# A Helical Minibinder on the Surface of an SRPBCC Family Protein

The surface covered by this binder, on a bacterial SRPBCC family protein, consisted of a short helix, a phenylalanine-rich loop leading into a strand, and a second, more polar loop. The binder was a 74-residue miniprotein that met this surface with three helices.

Target sequence: MGPVSAEIDIDAPRERVFAILADLSNRPAFCDHFQREFRLQRIDPVGVGATARFRVEAPFFHFWMESVLETVEAPHLIVERGRGARIDRMPVGTSWELSEAGGGMTEVRVGFWTEPRHHLDRFKDALMPAGWHRRQWRRALERLRGIAEGEDRIERLHVAGASPL

Starting binder sequence: HKEEIARKVARAFELIRQAKETEDKEERKAILYELIATIIQLIKIEEKYGVLTKEQADEDMAYVLSYLEQVNAL

Predicted complex (target, then binder):
Amino acid sequence: MGPVSAEIDIDAPRERVFAILADLSNRPAFCDHFQREFRLQRIDPVGVGATARFRVEAPFFHFWMESVLETVEAPHLIVERGRGARIDRMPVGTSWELSEAGGGMTEVRVGFWTEPRHHLDRFKDALMPAGWHRRQWRRALERLRGIAEGEDRIERLHVAGASPL
Amino acid sequence: HKEEIARKVARAFELIRQAKETEDKEERKAILYELIATIIQLIKIEEKYGVLTKEQADEDMAYVLSYLEQVNAL
């Protein structure tokens, strides 16, 4: 599957959005609609080497993935590299690109791709509906926006003397 | 043997296309069973002719049988 992509503008600073993405403990809050049974595989969930395992619930089948944060370049780029976990072995990649969109807003672009190597991988890839994946990532961006914008409002209240939490 | 492999590959992609176009759950399930049977035959042919090692064929077979369990549960 060639890259599928989605993008959204978020009314929060780029550094806040990046911090959410770079910490895999946050991932279920905006991806659990299609990344099920999410489990961290390392004690430190933040930055390069952070690793998670989860099950992707696709329309005709599910598959297990293990994903590693490979590139973490604050405040603008995260690249995750993955493969099927257990008996699922097709390599995949996910990229998060953050740019300033003016007015203190952040544009987030997510990209997802597969790297089939065998006939079996090519059959699995052909069963993966690219449109379904793009919709799941679009939904993830919408949920990320809600989290990031909510945290930004709470942080502004904290700076004004509201209690932290 | 290359032609036999190519025919099985083409059949598998045709069955995938049919499964994606079929809305009836029972009809789609039958197509997925035929797909699984086709892939199993392809793995065996590719092992027989040395395209896959025994280890590779065993790994692909384990995946296909795991997928069969998922299809059974549909």

All structures and binding effects described here came from computation rather than measurement. Each variant was made from the best design so far and compared with it, and every mutation was in the binder.

## The binder's first and third helices

With threonine in place of Ile16, the predicted consequence was greatly weakened binding. Ile16, in the first helix, had rested against Phe123, Ala126 and Leu127 of the target's helix. Threonine is smaller and carries a hydroxyl, probably a poor match for that nonpolar patch, although the variant could not be placed on the target reliably.

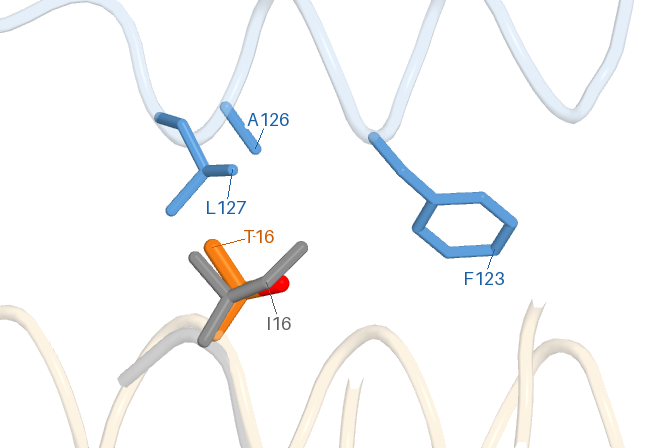
Threonine (orange) in place of Ile16 (gray), with target residues Phe123, Ala126 and Leu127 (blue). In every panel, a dashed line is a polar contact in that particular model; a bond that most other predictions lack is treated as absent in the text.

Given tyrosine in place of Ile16, the binder was predicted to bind far less readily. Again no dependable arrangement of the complex emerged. A bulky ring with a polar tip presumably suited the patch no better than a small polar side chain, and Ile16 stayed.

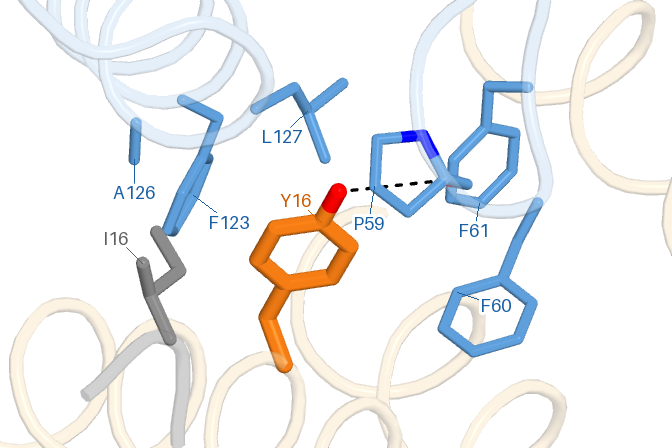
Tyrosine in place of Ile16, with target residues including Phe60, Phe123, Ala126 and Leu127.

The binder with leucine in place of Gln70 roughly matched the starting design in predicted binding. This third-helix position traded contact with target Phe61 for target His62. Meanwhile, binder Tyr63 reached target Phe61, and binder Tyr67 hydrogen-bonded to the backbone of target Phe60. The rearrangement brought no evident net benefit, and Gln70 was retained.

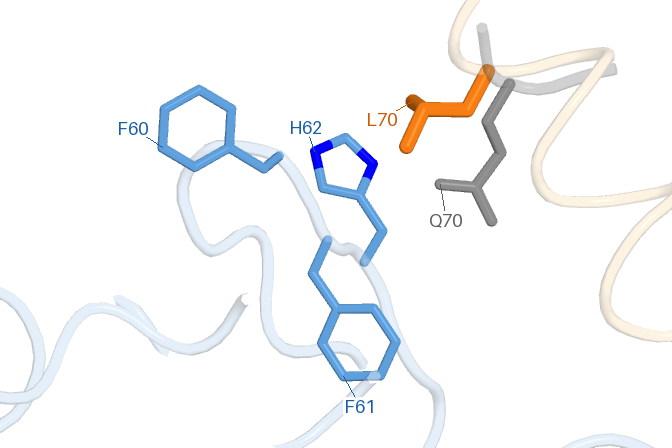
Leucine in place of Gln70, with the target's Phe60, Phe61 and His62.

Next came tryptophan in place of Tyr67, which helped predicted binding. The tyrosine, in the third helix, had lain against target Phe61, whereas tryptophan reached Leu120 and Lys124 on the target's helix. Its larger ring system probably buried more nonpolar surface, which even a lysine offers along its hydrocarbon stem. Trp67 was carried forward.

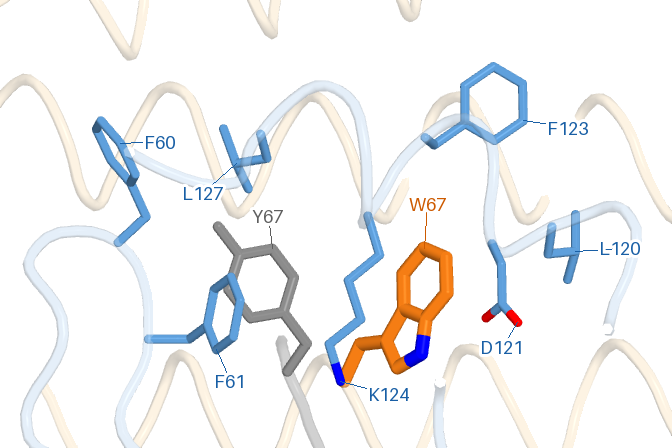
Tryptophan in place of Tyr67, with target residues including Phe61, Leu120 and Lys124.

Phenylalanine in place of Lys20 greatly strengthened predicted binding. The lysine, in the first helix, had touched target Phe60 and hydrogen-bonded to the backbone of target Ala126. Phenylalanine gave up that bond and settled among the target's Pro59, Phe60, Leu127 and Pro129. Aromatic faces pack well against proline rings, a plausible source of the gain. Binder Ala19, Leu32 and Trp67 also picked up contacts with target Phe60, Phe61 and Phe63, respectively. The variant with Phe20 and Trp67 became the best design so far.

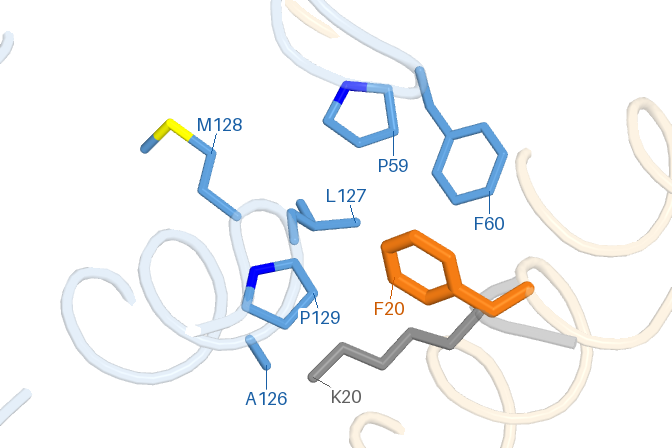
Phenylalanine in place of Lys20, with target residues including Pro59, Phe60, Leu127 and Pro129.

## The target's helix and aromatic loop

With lysine in place of Phe20, leucine in place of Asp60 and phenylalanine in place of Trp67, the binder was expected to bind far less readily. Lys20 recovered its backbone hydrogen bond but lost the ring's packing. Binder Leu60, in the third helix, still touched target His118 and Leu120 but lacked the aspartate's hydrogen bond to the histidine. Trp67 had by now spanned the target's Phe61, Phe63, Leu120, Lys124 and Leu127, of which its replacement kept only Phe61. The return to lysine probably contributed, but the three effects could not be separated, and none of the mutations was kept.

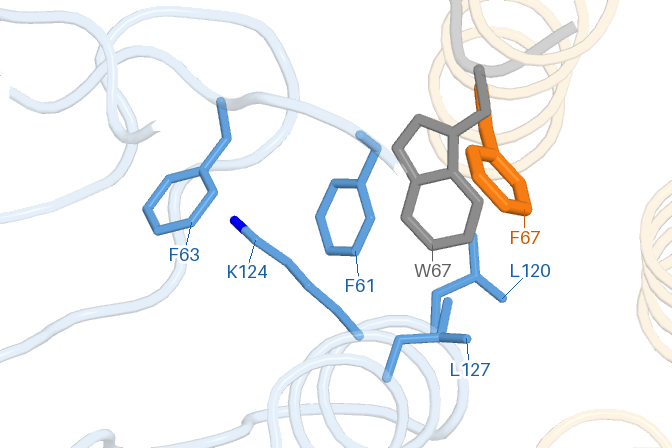
Phenylalanine in place of Trp67, with the target's Phe61, Phe63, Leu120, Lys124 and Leu127.

The binder with leucine in place of Ala12 fell far short of the best design so far in predicted binding. Either side chain touched target Phe123 from the first helix. With leucine, however, binder Val9, Ile39 and Trp67 lost their respective contacts with target His119, Phe123 and Leu120, suggesting that the added bulk wedged the surfaces apart.

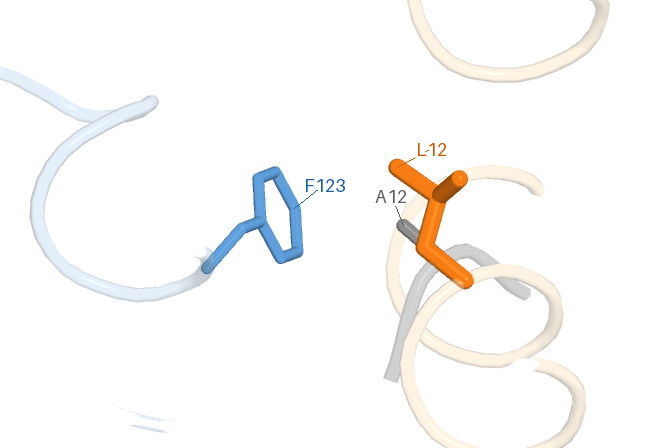
Leucine in place of Ala12, with the target's Phe123.

The next variant had phenylalanine in place of Ala12, which badly hurt predicted binding. The new ring met target Phe123, but binder Phe13 and Ile16 no longer did, and target His119 gained packing from binder Glu46 while losing it from Val9. Alanine was retained, its apparent virtue being that it left room for the target's ring to nestle among other side chains.

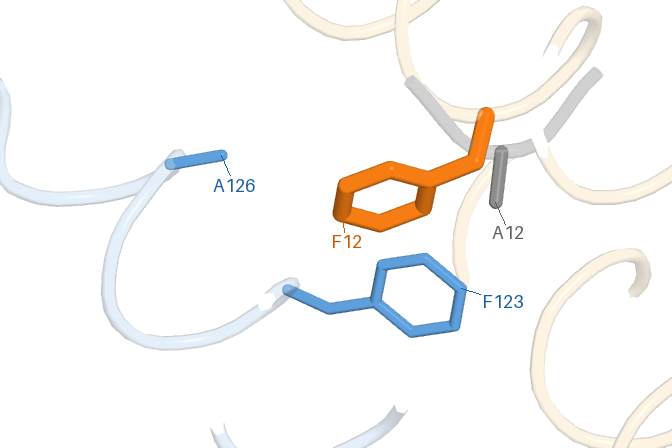
Phenylalanine in place of Ala12, with the target's Phe123 and Ala126.

The computed consequence of methionine in place of Phe20 was weakened binding. Methionine still reached target Phe60 and Leu127 but missed both prolines, and binder Ala19 parted from target Phe60. A flexible nonpolar chain seemed only a partial substitute for a flat ring, so Phe20 stayed.

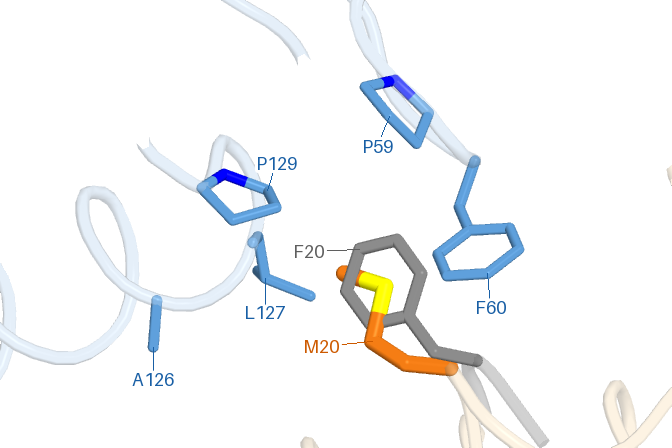
Methionine in place of Phe20, with target residues including Pro59, Phe60, Leu127 and Pro129.

Carrying phenylalanine in place of Ala19, the binder was predicted to bind much less readily. This first-helix position still touched target Phe60, but binder Phe20 and Leu32 lost hold of that residue, and Phe20 also left target Pro59. The added ring appeared to displace its neighbours, at a cost that a new contact between binder Leu35 and target Leu127 did not repay. Ala19 was kept.

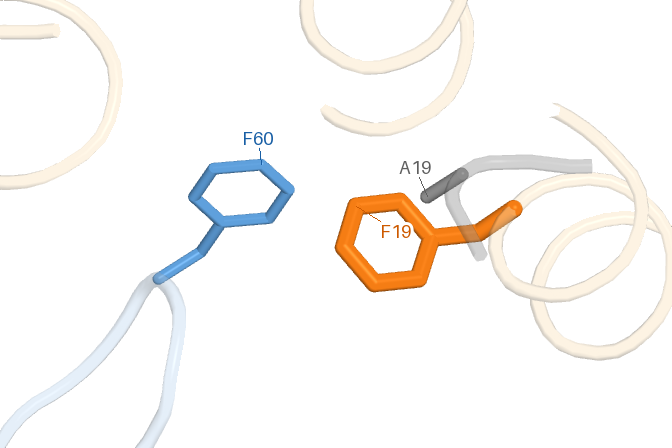
Phenylalanine in place of Ala19, with the target's Phe60.

The binder with valine in place of Ile16, lysine in place of Phe20 and methionine in place of Gln70 was predicted to underperform the best design so far by a wide margin. The shorter Val16 no longer reached target Phe123, and Lys20 regained its backbone bond but missed the target's Pro59, Leu127 and Pro129. Met70 added contacts with target Phe63 and Asp88 while forfeiting the hydrogen bonds that glutamine now made to target His62. Lysine was again a likely contributor, though not isolated here, and the variant was set aside.

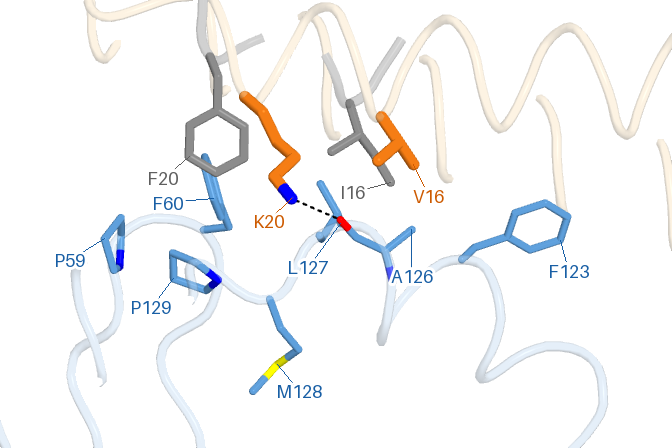
Lysine in place of Phe20 and valine in place of Ile16, with target residues including Phe60, Phe123, Ala126 and Leu127.

Another variant combined isoleucine in place of Ala12, aspartate in place of Ile16 and tyrosine in place of Gln70, which together severely hurt predicted binding. Its placement was too uncertain for contacts to explain the result. Crowding at position 12 and a charge facing nonpolar surface at position 16 were reasonable suspects. None of these mutations was carried forward.

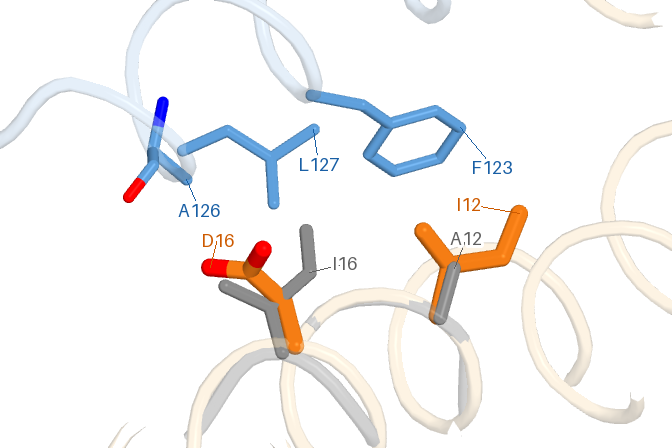
Aspartate in place of Ile16 and isoleucine in place of Ala12, laid onto the earlier design's pose, with the target's Phe123, Ala126 and Leu127.

Isoleucine in place of Val9, valine in place of Ile16 and leucine in place of Trp67 jointly weakened predicted binding. Ile9, in the first helix, preserved contacts with target His119 and Phe123. Val16 again fell short of target Phe123, and Leu67 held only target Phe61. Either loss of reach could have contributed, and the best design so far was unchanged.

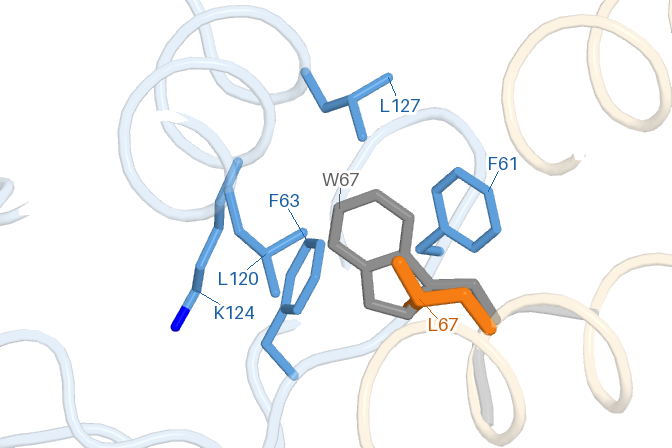
Leucine in place of Trp67, with the target's Phe61, Phe63, Leu120, Lys124 and Leu127.

## The target's polar loop and proline-lined site

With isoleucine in place of Ser66, the binder was expected to bind about as before. Both side chains merely grazed target Ile87 from the third helix. Added nonpolar surface generally helps only when it becomes buried, and this position probably lay too far toward the rim. Ser66 remained.

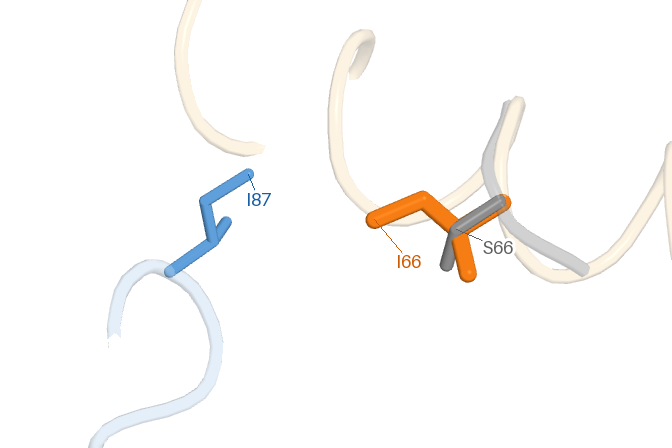
Isoleucine in place of Ser66, with the target's Ile87.

The binder with glutamate in place of Phe20 trailed far behind the best design so far in modelled binding. Of the ring's partners, glutamate retained only target Phe60, which in turn lost its contact with binder Leu32. A carboxylate is costly to withdraw from water, and this nonpolar site presumably offered little in return.

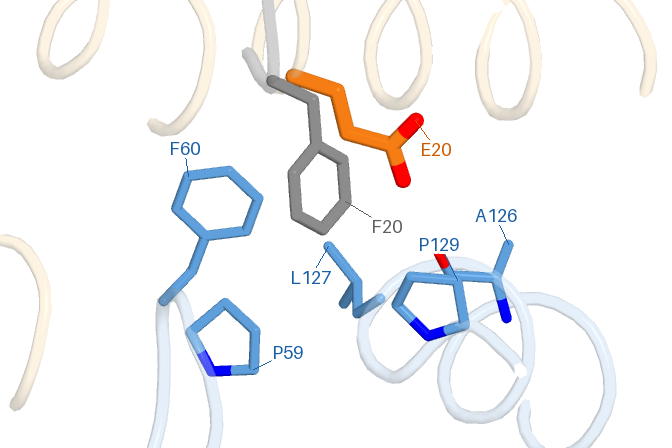
Glutamate in place of Phe20, with target residues including Pro59, Phe60, Leu127 and Pro129.

Then came lysine in place of the binder's Tyr63, which left predicted binding essentially unchanged. The tyrosine had touched the target's Phe63, Ile87, Asp88, Leu120 and Lys124, hydrogen-bonding to Asp88 and Lys124. Lysine kept only the packing against target Ile87, Asp88 and Leu120, and lay near the like charge of target Arg117. The contacts did not explain this tolerance, but the result suggested that the ring and its hydrogen bonds were dispensable. The mutation was not adopted.

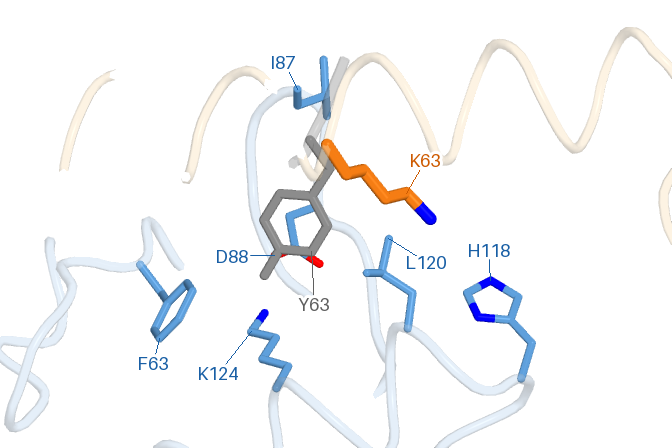
Lysine in place of binder Tyr63, with target residues including Ile87, Asp88, Leu120 and Lys124.

Histidine in place of Phe20 preserved predicted binding. It met the same target residues, Pro59, Phe60, Leu127 and Pro129, and added hydrogen bonds to the backbone of target Ala126 and Leu127. A flat ring thus seemed the important feature, with the new bonds perhaps offsetting the cost of burying a more polar one. Phe20 stayed.

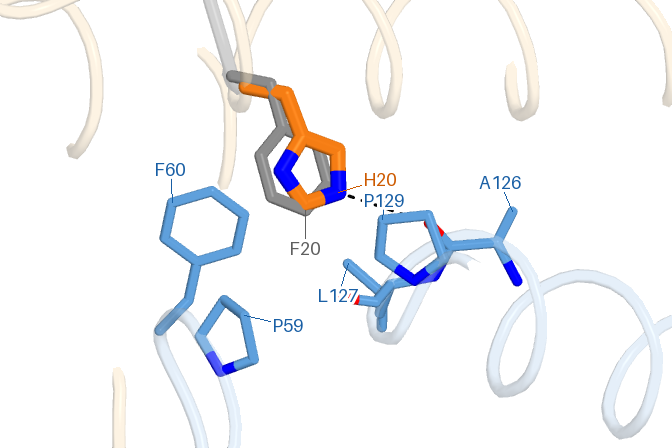
Histidine in place of Phe20, with the target's Pro59, Phe60, Ala126, Leu127 and Pro129.

Given valine in place of Phe20, the binder was predicted to bind less readily. Valine touched target Phe60 and Pro129 but not Pro59 or Leu127. Although binder Leu35 reached target Leu127, the binder's Val9, Ala19 and Leu32 all lost packing. Like methionine, valine apparently had suitable chemistry without the shape to fill the site, and it was not kept.

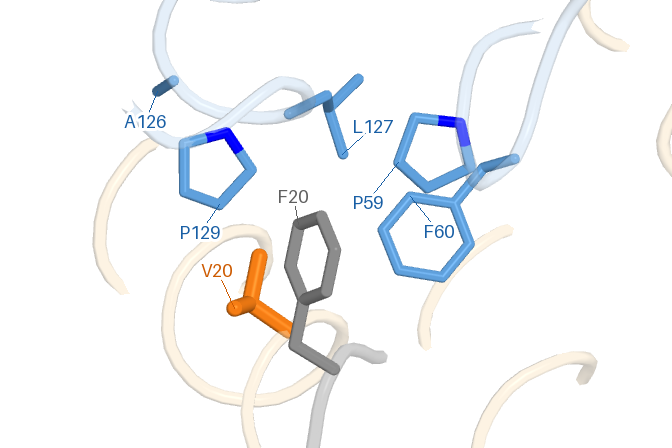
Valine in place of Phe20, with target residues including Pro59, Phe60, Leu127 and Pro129.

The binder with isoleucine in place of Tyr63, leucine in place of Val71 and glutamine in place of Leu74 was predicted to outbind the best design so far. Ile63 lay against target Ile87, Asp88 and Leu120, without the tyrosine's hydrogen bonds or its reach to target Phe63 and Lys124. Leu71, late in the third helix, touched target Phe61 as valine had. At the end of the chain, where leucine had made no lasting contact, Gln74 hydrogen-bonded to the backbone of target Phe60. That bond or a closer nonpolar fit may have helped, but no single mutation could be credited. All three were carried forward.

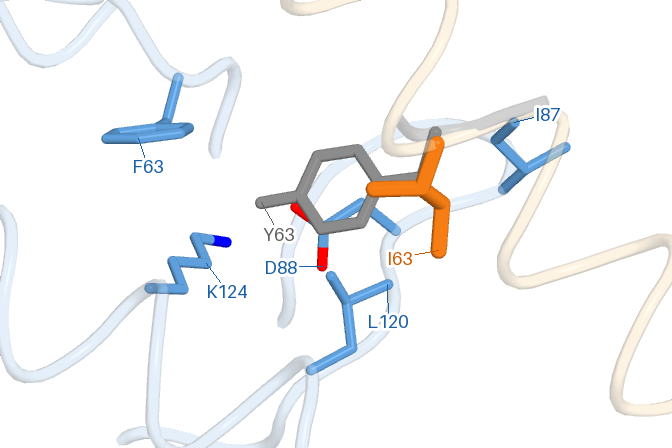
Isoleucine in place of binder Tyr63, with the target's Phe63, Ile87, Asp88, Leu120 and Lys124.

## The interface as a whole

This last variant ranked best overall, with predicted binding far better than that of the starting design. It differed from the start by Phe20, Ile63, Trp67, Leu71 and Gln74.

Final binder sequence: HKEEIARKVARAFELIRQAFETEDKEERKAILYELIATIIQLIKIEEKYGVLTKEQADEDMAIVLSWLEQLNAQ

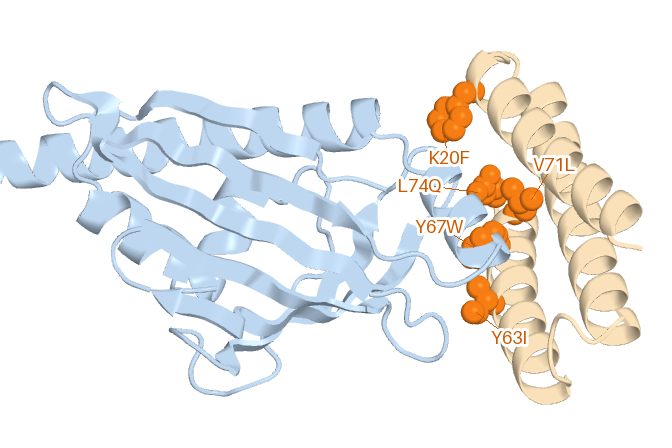
The final complex, with the target in pale blue, the binder in pale orange and the side chains that differ from the start as orange spheres.

The predictions favored a binder that bridged the target's helix and aromatic loop with two rings: phenylalanine or histidine at position 20, and tryptophan at position 67. They also favored isoleucine at position 16, which joined binder Val9, Phe13, Ile39 and Leu42 around target Phe123, and small alanines at positions 12 and 19, which appeared to leave room for the target's own rings. Binder positions 63, 66 and 70 were more tolerant, and Ile63, Leu71 and Gln74 were favored as a set. Hydrogen bonds from binder Glu46, Asp60 and Gln70 accompanied this largely nonpolar interface, though none was shown to be essential. The changes to avoid, according to the predictions, were added bulk at positions 12 and 19, polar or oversized side chains at position 16, smaller ones at position 67, and loss of the ring at position 20, above all to a charged residue.